Mutating a minibinder against a Microbacterium oxidoreductase

Target, an NAD(P)-dependent oxidoreductase from Microbacterium: MNIAVLGGTGRTGALLVEDLLQQGHELRMLVRDTGKAADIAGRVDLIEGDIRDADAVARTLDGTKAVASALGPVGKDTTLLRDGARVLTAAMAEAHISRYVGISVAGLTLPGDRKRPRDKVISWLLNRLGGELAKDKIAEYEVWERSGLDWTLVRVPRLVDGPRTEVDVDEQVSGRRTTLTRSNLARFIASATVDGGYQRSAPFVSDR

Starting binder, 77 residues: MDKKEFFREMKDKVLKELLKFLNKINGDYNFSDIKAYVEKSLDKFFDYKYDEDDDLMTVLYDFIAFVFDAIIKYLKK

The two are predicted to dock like this:
């Protein structure tokens, strides 16, 4: 399958790229800095650009069937995913690509959640004390929700380096473990991109 | 402001909001004692392996969770 990859040079992204290549998929990667992708440049097709660059995004999507994103926060650029979602959903619609799998956060509360009482209190305080961060994550979600595309936003706790193990997945209740290994996340993104599932939903995923 | 200083200031806000509710229910809680207990634990939070690539909303969520759990632990002793 021809897959567009975002965030492929990051720690989770490198594991995602390797997993998809080992499965025999053909990848086109959008990278902000091609120097960070030098070690894989002969194995994938590289497009230099930012997710907010409509021309670079369109070139990345051309001829692909799905989008797999390990793109997360880049330093203090907290609006990257919100603004990128606007560009990406428009480009995906134009290219007739529907499948997207990307990363959000377990701290985000969405309609239909059934969080445990402790998690509700913590999320409530998060919204009161870090309100702009929460607004950007909600705005990103709303862009995807309004798009009509076959999106999945994986809500993760703190990411850590570690082995591939078992995960807990639930669409309404965050997991009890407070970490997710990057290996587990990369496998989840790859599987959801290639095999489908969790359409138009934002599942919580954490280590078991 | 560095990351440690930001969260030390945020700690006071989180602590005050939680203790307001506790003191409305039962006025016996000593804010200074709970604050001192939480502050002794802060070095454990900053020894946690967060780095510059971690999502800021996740770090803040974990910090609020840390303070909440520390308060609950203090109240149970």
């Amino acid at each position: 399958m021809n897959i567009a990859v975002l965030g492929g040079t990051g720690r989770t992204g490198a594991l995602l790229v390797e997993d998809l290549l080992q499965q025999g998929h053909e990848l086109r990667m959008l990278v902000r800095d091609t120097g960070k992708a030098a070690d894989i440049a002969g194995r994938v097709d590289l497009i230099e650009g930012d997710i907010r660059d409509a021309d670079a995004v369109a070139r990345t999507l051309d001829g692909t069937k799905a989008v797999a994103s390990a793109l997360g926060p880049v330093g203090k650029d907290t609006t990257l995913l919100r603004d990128g979602a606007r560009v990406l959903t428009a480009a995906m619609a134009e290219a007739h690509i529907s499948r997207y799998v990307g990363i959000s956060v377990a701290g985000l509360t969405l309609p239909g959640d059934r969080k445990r009482p402790r998690d509700k209190v913590i999320s409530w305080l998060l919204n009161r004390l870090g309100g702009e961060l929460a607004k950007d994550k909600i705005a990103e979600y709303e862009v995807w929700e309004r798009s009509g595309l076959d999106w999945t936003l994986v809500r993760v706790p703190r990411l850590v380096d570690g082995p591939r193990t078992e995960v807990d997945v639930d669409e309404q209740v965050s997991g009890r473990r407070t970490t997710l290994t990057r290996s587990n996340l990369a496998r989840f993104i790859a599987s959801a991109t290639v095999d489908g599932g969790y359409q138009r939903s934002a599942p919580f995923v954490s280590d078991r | 402001m560095d990351k440690k200083e930001f969260f030390r200031e945020m700690k006071d806000k989180v602590l005050k909001e939680l203790l307001k509710f506790l003191n409305k229910i039962n006025g016996d809680y000593n804010f200074s004692d709970i604050k001192a207990y939480v502050e002794k634990s802060l070095d454990k939070f900053f020894d946690y392996k967060y780095d510059e690539d971690d999502d800021l909303m996740t770090v803040l969520y974990d910090f609020i969770a840390f303070v909440f759990d520390a308060i609950i632990k203090y109240l149970k002793k």

The site is a largely helical surface of the target, with a hydrophobic stretch of Val121, Ile122, Leu125, Leu126, Leu129 and Leu133 bordered by basic residues: Arg11, Arg118, Arg128, Lys137, Arg158 and Arg182. The binder lays its first and third helices across this stretch, and the acidic loop before helix 3 reaches toward the target's Arg11 and Lys137. All structures and binding outcomes here are computed, and none has been measured.

The first design, T58W with L60W, is predicted to bind less well than the starting sequence, which remains the current lead. Both tryptophans on helix 3 reach more of the target, Trp58 extending from Arg158 to Val105, Pro157 and Leu159, and Trp60 from Leu126 to Leu129. The binder's Met10 meanwhile loses target Leu129. The extra bulk may disturb how the helices sit.

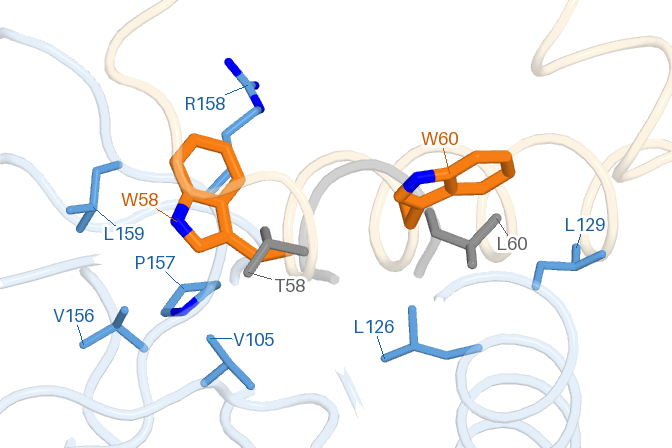
T58W and L60W near target Val105, Leu126, Leu129 and Arg158, with old side chains gray, new ones orange and target residues blue. Here and below, any dashes link polar atoms that lie close in one sampled model; the text counts only contacts that most of the models share.

The F21P, Y48W variant is expected to bind about as tightly as the current lead. Neither residue at binder position 21 engages the target consistently. Trp48 still leans on target Arg158 but lacks the tyrosine's hydrogen bond, which therefore seems dispensable.

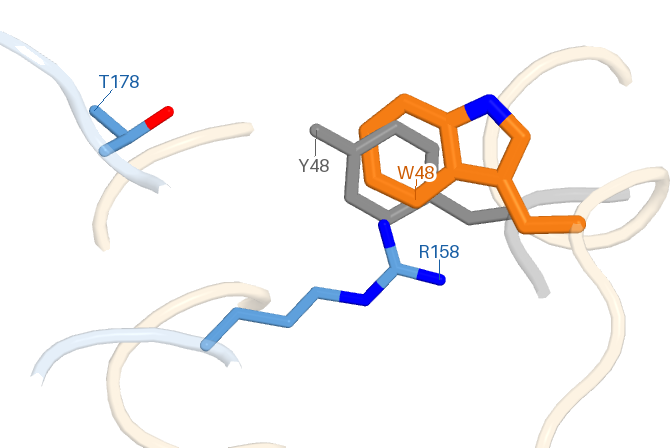
Y48W beside target Arg158 and Thr178.

Together, E17N, M57L and Y61N give an equivalent binder in the prediction. Asn17 trades a salt bridge with target Arg128 for a hydrogen bond. Leu57 gives up target Val105, and Asn61 keeps Leu126 while losing Gly107 and Ile122. The contacts do not explain why these losses cost so little.

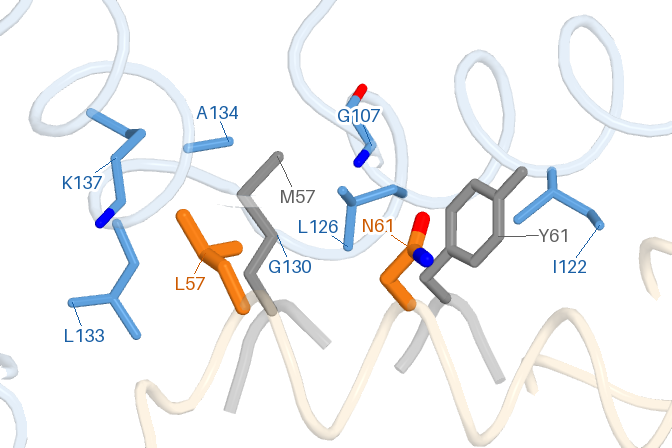
M57L and Y61N among target Gly107, Ile122, Leu126, Leu133 and Lys137.

With K49L, D54N and D69F, the model gives a loss in affinity. Leu49 has no lasting target contact, and Asn54 gains a hydrogen bond to the backbone of target Leu159. Phe69, however, can only rest against target Arg118, where the aspartate formed a salt bridge. Losing that charge pair is a plausible cause.

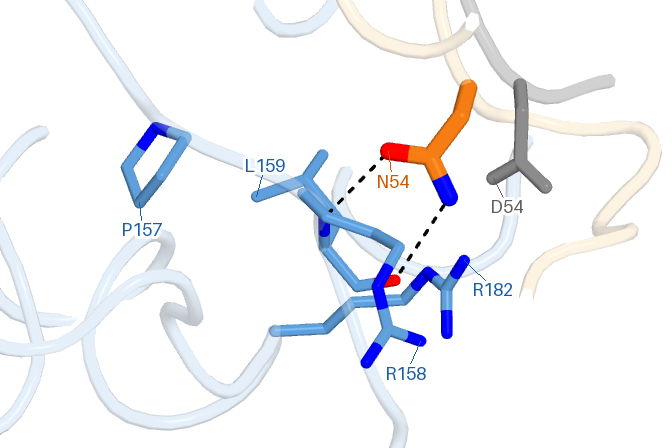
D54N near target Arg158, Leu159 and Arg182.

For F21L, F45Y and D54E, the predicted outlook is favorable, and this design becomes the current lead. Leu21 meets target Val121, which the phenylalanine did not steadily reach. Tyr45 donates or accepts a hydrogen bond at target Arg158 through its new hydroxyl, and the longer Glu54 forms a salt bridge with the same arginine. Any of these could contribute.

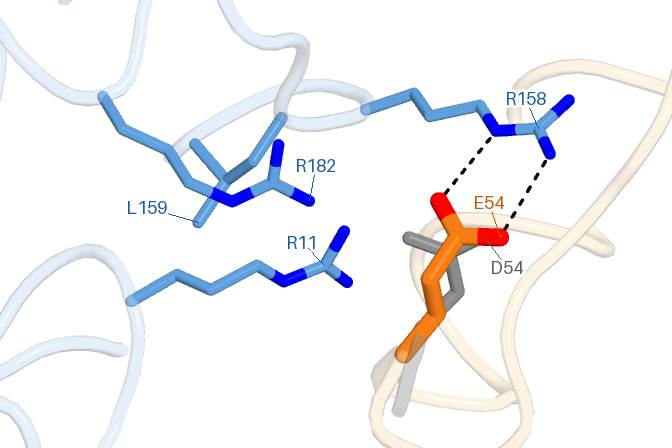
D54E among target Arg11, Arg158, Leu159 and Arg182.

Combining L56F with F68P makes the binder far inferior to the current lead in the calculation, which finds no reliable binding arrangement. Leu56 only grazed target Gly75 and Leu133, whereas Phe68 covered Arg118, Val121 and Ile122. Proline removes that ring and a backbone hydrogen bond in helix 3, making it the likelier culprit.

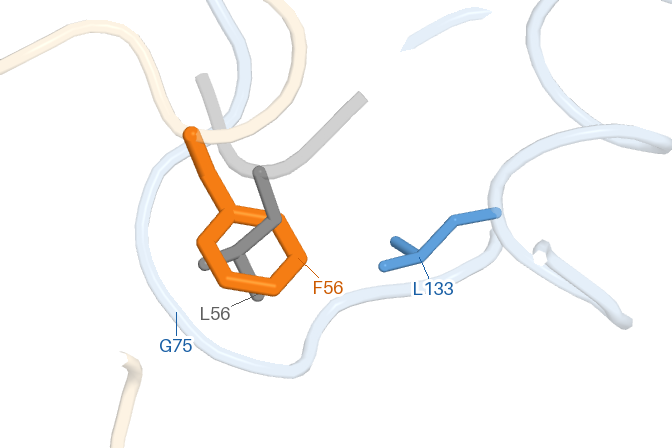
L56F, overlaid on the earlier design's pose, near target Gly75 and Leu133.

The L21D, D55N variant is predicted to bind less tightly than the current lead. Asp21 loses the contact with target Val121, a nonpolar partner poorly suited to a carboxylate. Neutral Asn55 loses the salt bridge to target Lys137, and the binder's Glu54 shifts from target Arg158 to Arg11 and Arg182. Either mutation could be responsible.

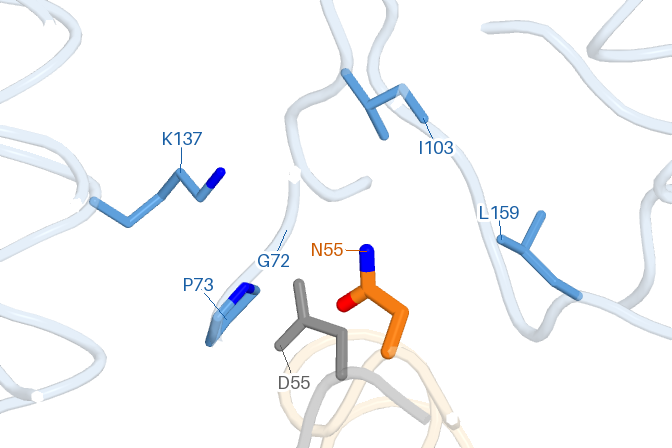
D55N near target Gly72, Pro73, Ile103 and Lys137.

Relative to the current lead, E17D with D69N gives a poorer modelled binder. The shorter Asp17 retains both target Leu125 and the salt bridge to Arg128. Asn69 reduces the salt bridge with target Arg118 to a hydrogen bond, again suggesting that charge matters there, although the binder's Tyr45 also loses its bond to target Arg158.

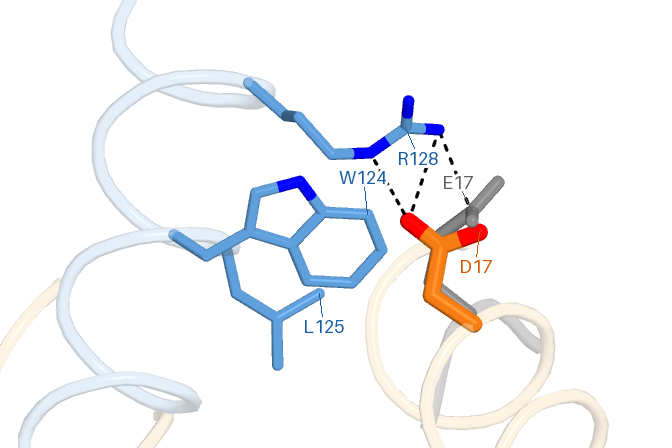
E17D beside target Trp124, Leu125 and Arg128.

Introducing A65E and F68E brings a large computed loss in affinity, and the binder can no longer be placed with confidence. Ala65 sat at the edge of target Ile122, and Phe68 lay over Val121 and Ile122. Target Arg118 is nearby, but carboxylates are probably costly against these hydrophobic side chains, especially with the aromatic ring gone.

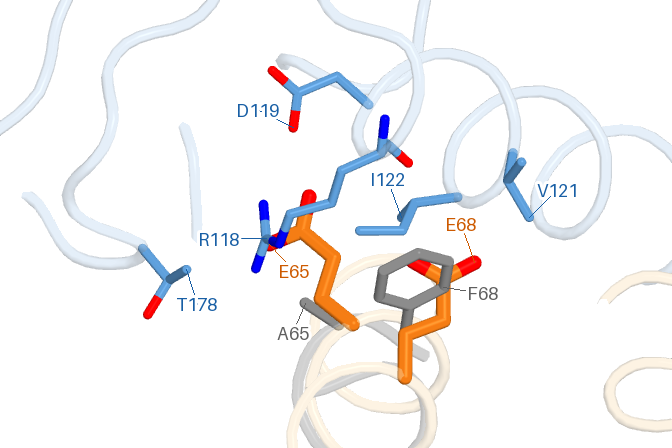
A65E and F68E, overlaid on the earlier design's pose, near target Arg118, Asp119, Val121 and Ile122.

The outlook for K13R, E17N and Y48I is predicted to be neutral, so the current lead stays. Arg13 lies against target Leu129 as the lysine did, Asn17 again hydrogen bonds to target Arg128, and Ile48 largely withdraws from target Arg158. These positions appear to have some latitude.

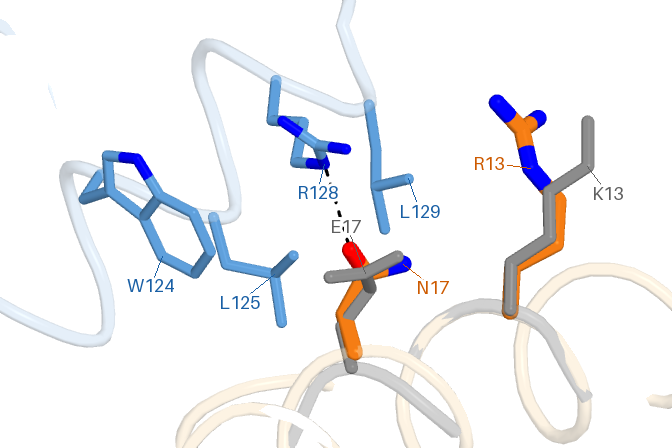
K13R and E17N near target Leu125, Arg128 and Leu129.

Pairing E17N with D62N is expected to make the binder superior to the current lead, and both mutations are carried forward. Asn17 hydrogen bonds to target Arg128, Asn62 stays against target Arg158, and the binder's Val14 gains target Leu125. Each mutation removes a salt bridge, and Tyr45 loses its bond to target Arg158, so the contacts explain the gain poorly. The earlier neutral designs containing E17N hint at a role for D62N, but it is never tested alone.

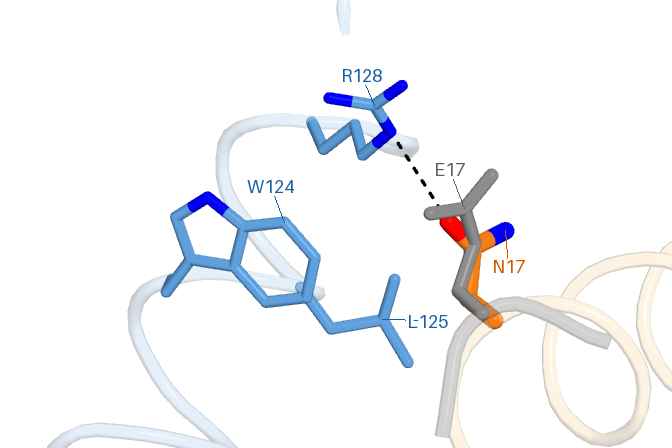
E17N beside target Trp124, Leu125 and Arg128.

The D47S, D51Y, D55N variant is predicted to bind far less tightly than the current lead. Position 47 had little contact to lose. Tyr51, though, abandons the salt bridge with target Arg11 and lies against Arg158, while Asn55 keeps target Pro73 but loses Lys137. Stripping acids from this loop probably spoils its match to the basic rim.

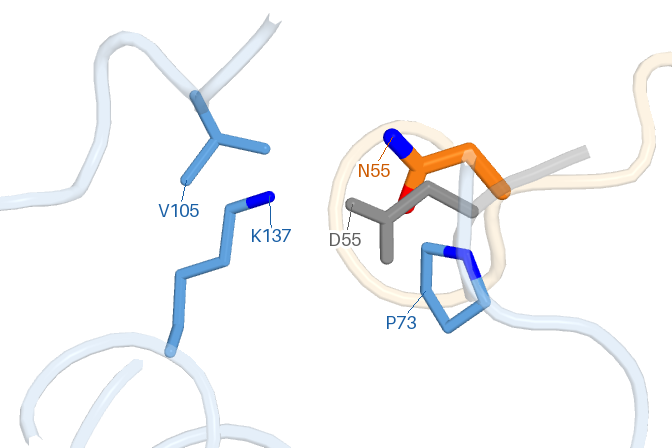
D55N near target Pro73, Val105 and Lys137.

K3T, E52D and M57L make a poorer binder by prediction. Positions 3 and 52 stay clear of the target. Branched Leu57 keeps most of the methionine's partners but misses target Gly130, and the binder's Val14 and Thr58 lose their contacts. A subtle change in fit is possible, though M57L was tolerated in an earlier combination.

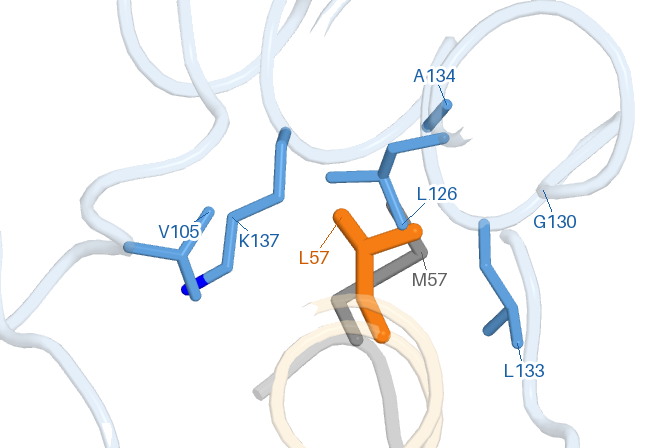
M57L among target Leu126, Gly130, Leu133, Ala134 and Lys137.

For F6Y, K49E and Y61Q, the computed result is a loss in affinity. Tyr6 just brushes target Leu129, and Glu49 gains a salt bridge to target Arg158. Gln61 hydrogen bonds to the target backbone at Ala106, Gly107 and Val156, but gives up the ring's contacts with Ile122 and Pro157. Since the design containing Y61N held level, losing the ring may not be the whole explanation; the binder's Asp55 also loses its salt bridge to target Lys137.

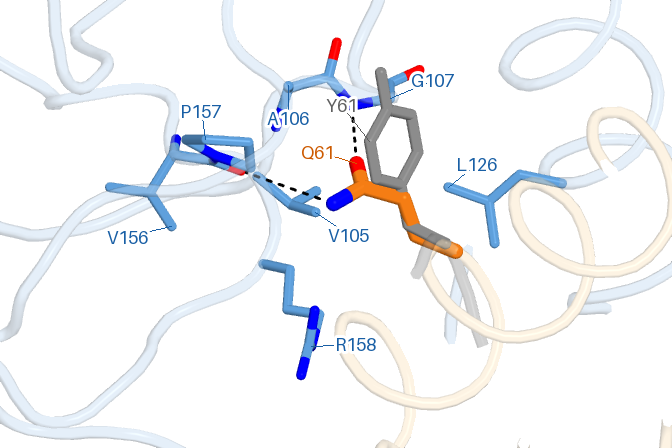
Y61Q near target Ala106, Gly107, Leu126, Val156 and Pro157.

The modelled outlook for K3T, D53N and L56S is strongly negative. Thr3 and Asn53 only skim the target near Val74. Ser56 exchanges a light touch on target Leu133 for hydrogen bonds to the backbone of Pro73 and Gly75, while the binder's Leu21 and Thr58 lose their partners. The binder may have shifted, perhaps because Leu56 supported its own core, but the contacts do not settle this.

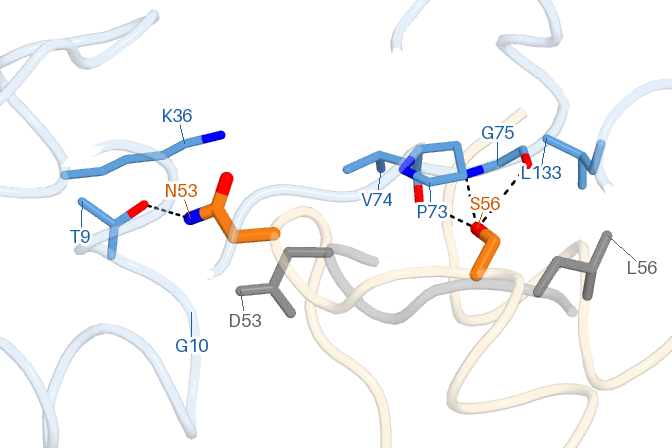
D53N and L56S near target Thr9, Gly10, Pro73, Val74, Gly75 and Leu133.

N17R, E54K and N62S are expected to leave the binder inferior to the current lead. Ser62 keeps its contact with target Arg158, but Arg17 now sits close to target Arg128, and Lys54 close to target Arg11 and Arg182. Repulsion between like charges is the natural reading.

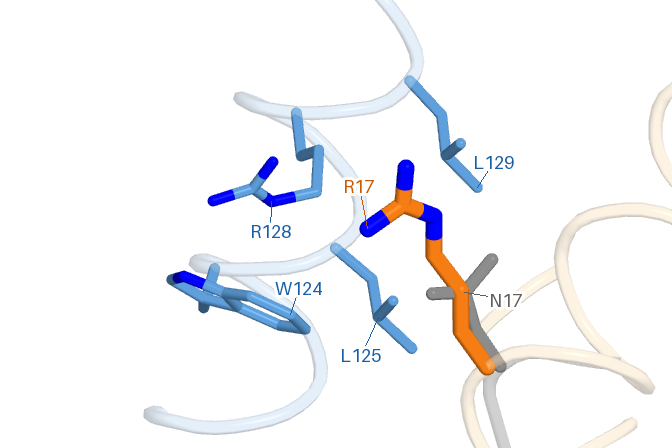
N17R beside target Trp124, Leu125, Arg128 and Leu129.

The V14Y, N17F, D69Y variant is predicted to bind far less tightly, with no dependable model of the complex. Val14 and Asn17 both met target Leu125, where rings may be too bulky. The mutations also remove the groups that bonded to target Arg128 and Arg118.

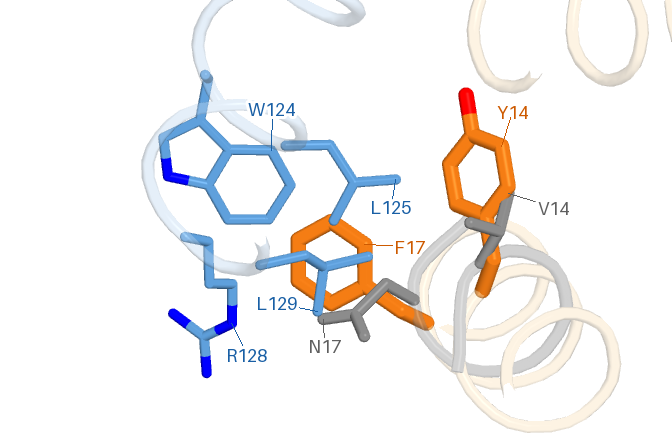
V14Y and N17F, overlaid on the earlier design's pose, near target Trp124, Leu125, Arg128 and Leu129.

The best design overall carries F21L, F45Y, D54E, E17N and D62N. It is predicted to bind far better than the start, with a confidently modelled interface.

Final sequence: MDKKEFFREMKDKVLKNLLKLLNKINGDYNFSDIKAYVEKSLDKYFDYKYDEDEDLMTVLYNFIAFVFDAIIKYLKK

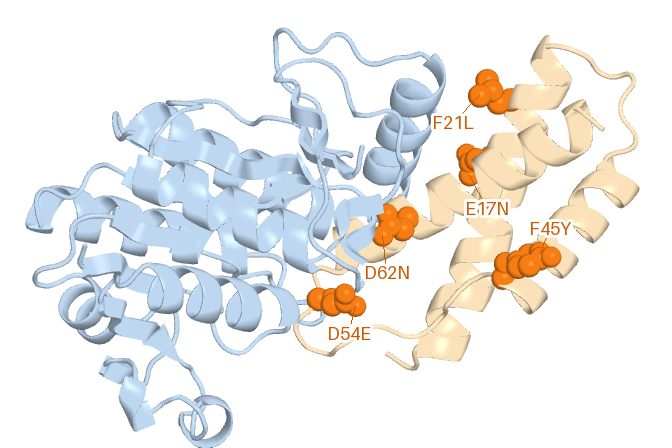
The final complex, target pale blue and binder pale orange, with side chains that differ from the start as orange spheres.

The predictions favor a hydrophobic binder face with acids placed at its edges. On helix 3, Met57, Leu60, Tyr61, Ile64 and Phe68 cover the target from Val121 to Ala134. A large hydrophobic residue at 68 looks especially valuable, while the evidence at 57 and 61 is mixed. On helix 1, the aliphatic Val14, Leu18 and Leu21 suit target Leu125 and Val121.

At the rim, the models favor binder Asp51, Asp55 and Asp69 opposite target Arg11, Lys137 and Arg118. Not every arginine needs an acid: neutral asparagines at binder positions 17 and 62 serve well beside target Arg128 and Arg158. The added contacts of Tyr45 and Glu54 with target Arg158 do not persist in the final model.

The predictions argue against positive charge at binder positions 17 and 54, neutralizing the paired aspartates, proline or glutamate at 68, serine at 56, and bulky rings at 14, 17, 58 and 60. Because the mutations come in groups, each of these preferences is an inference.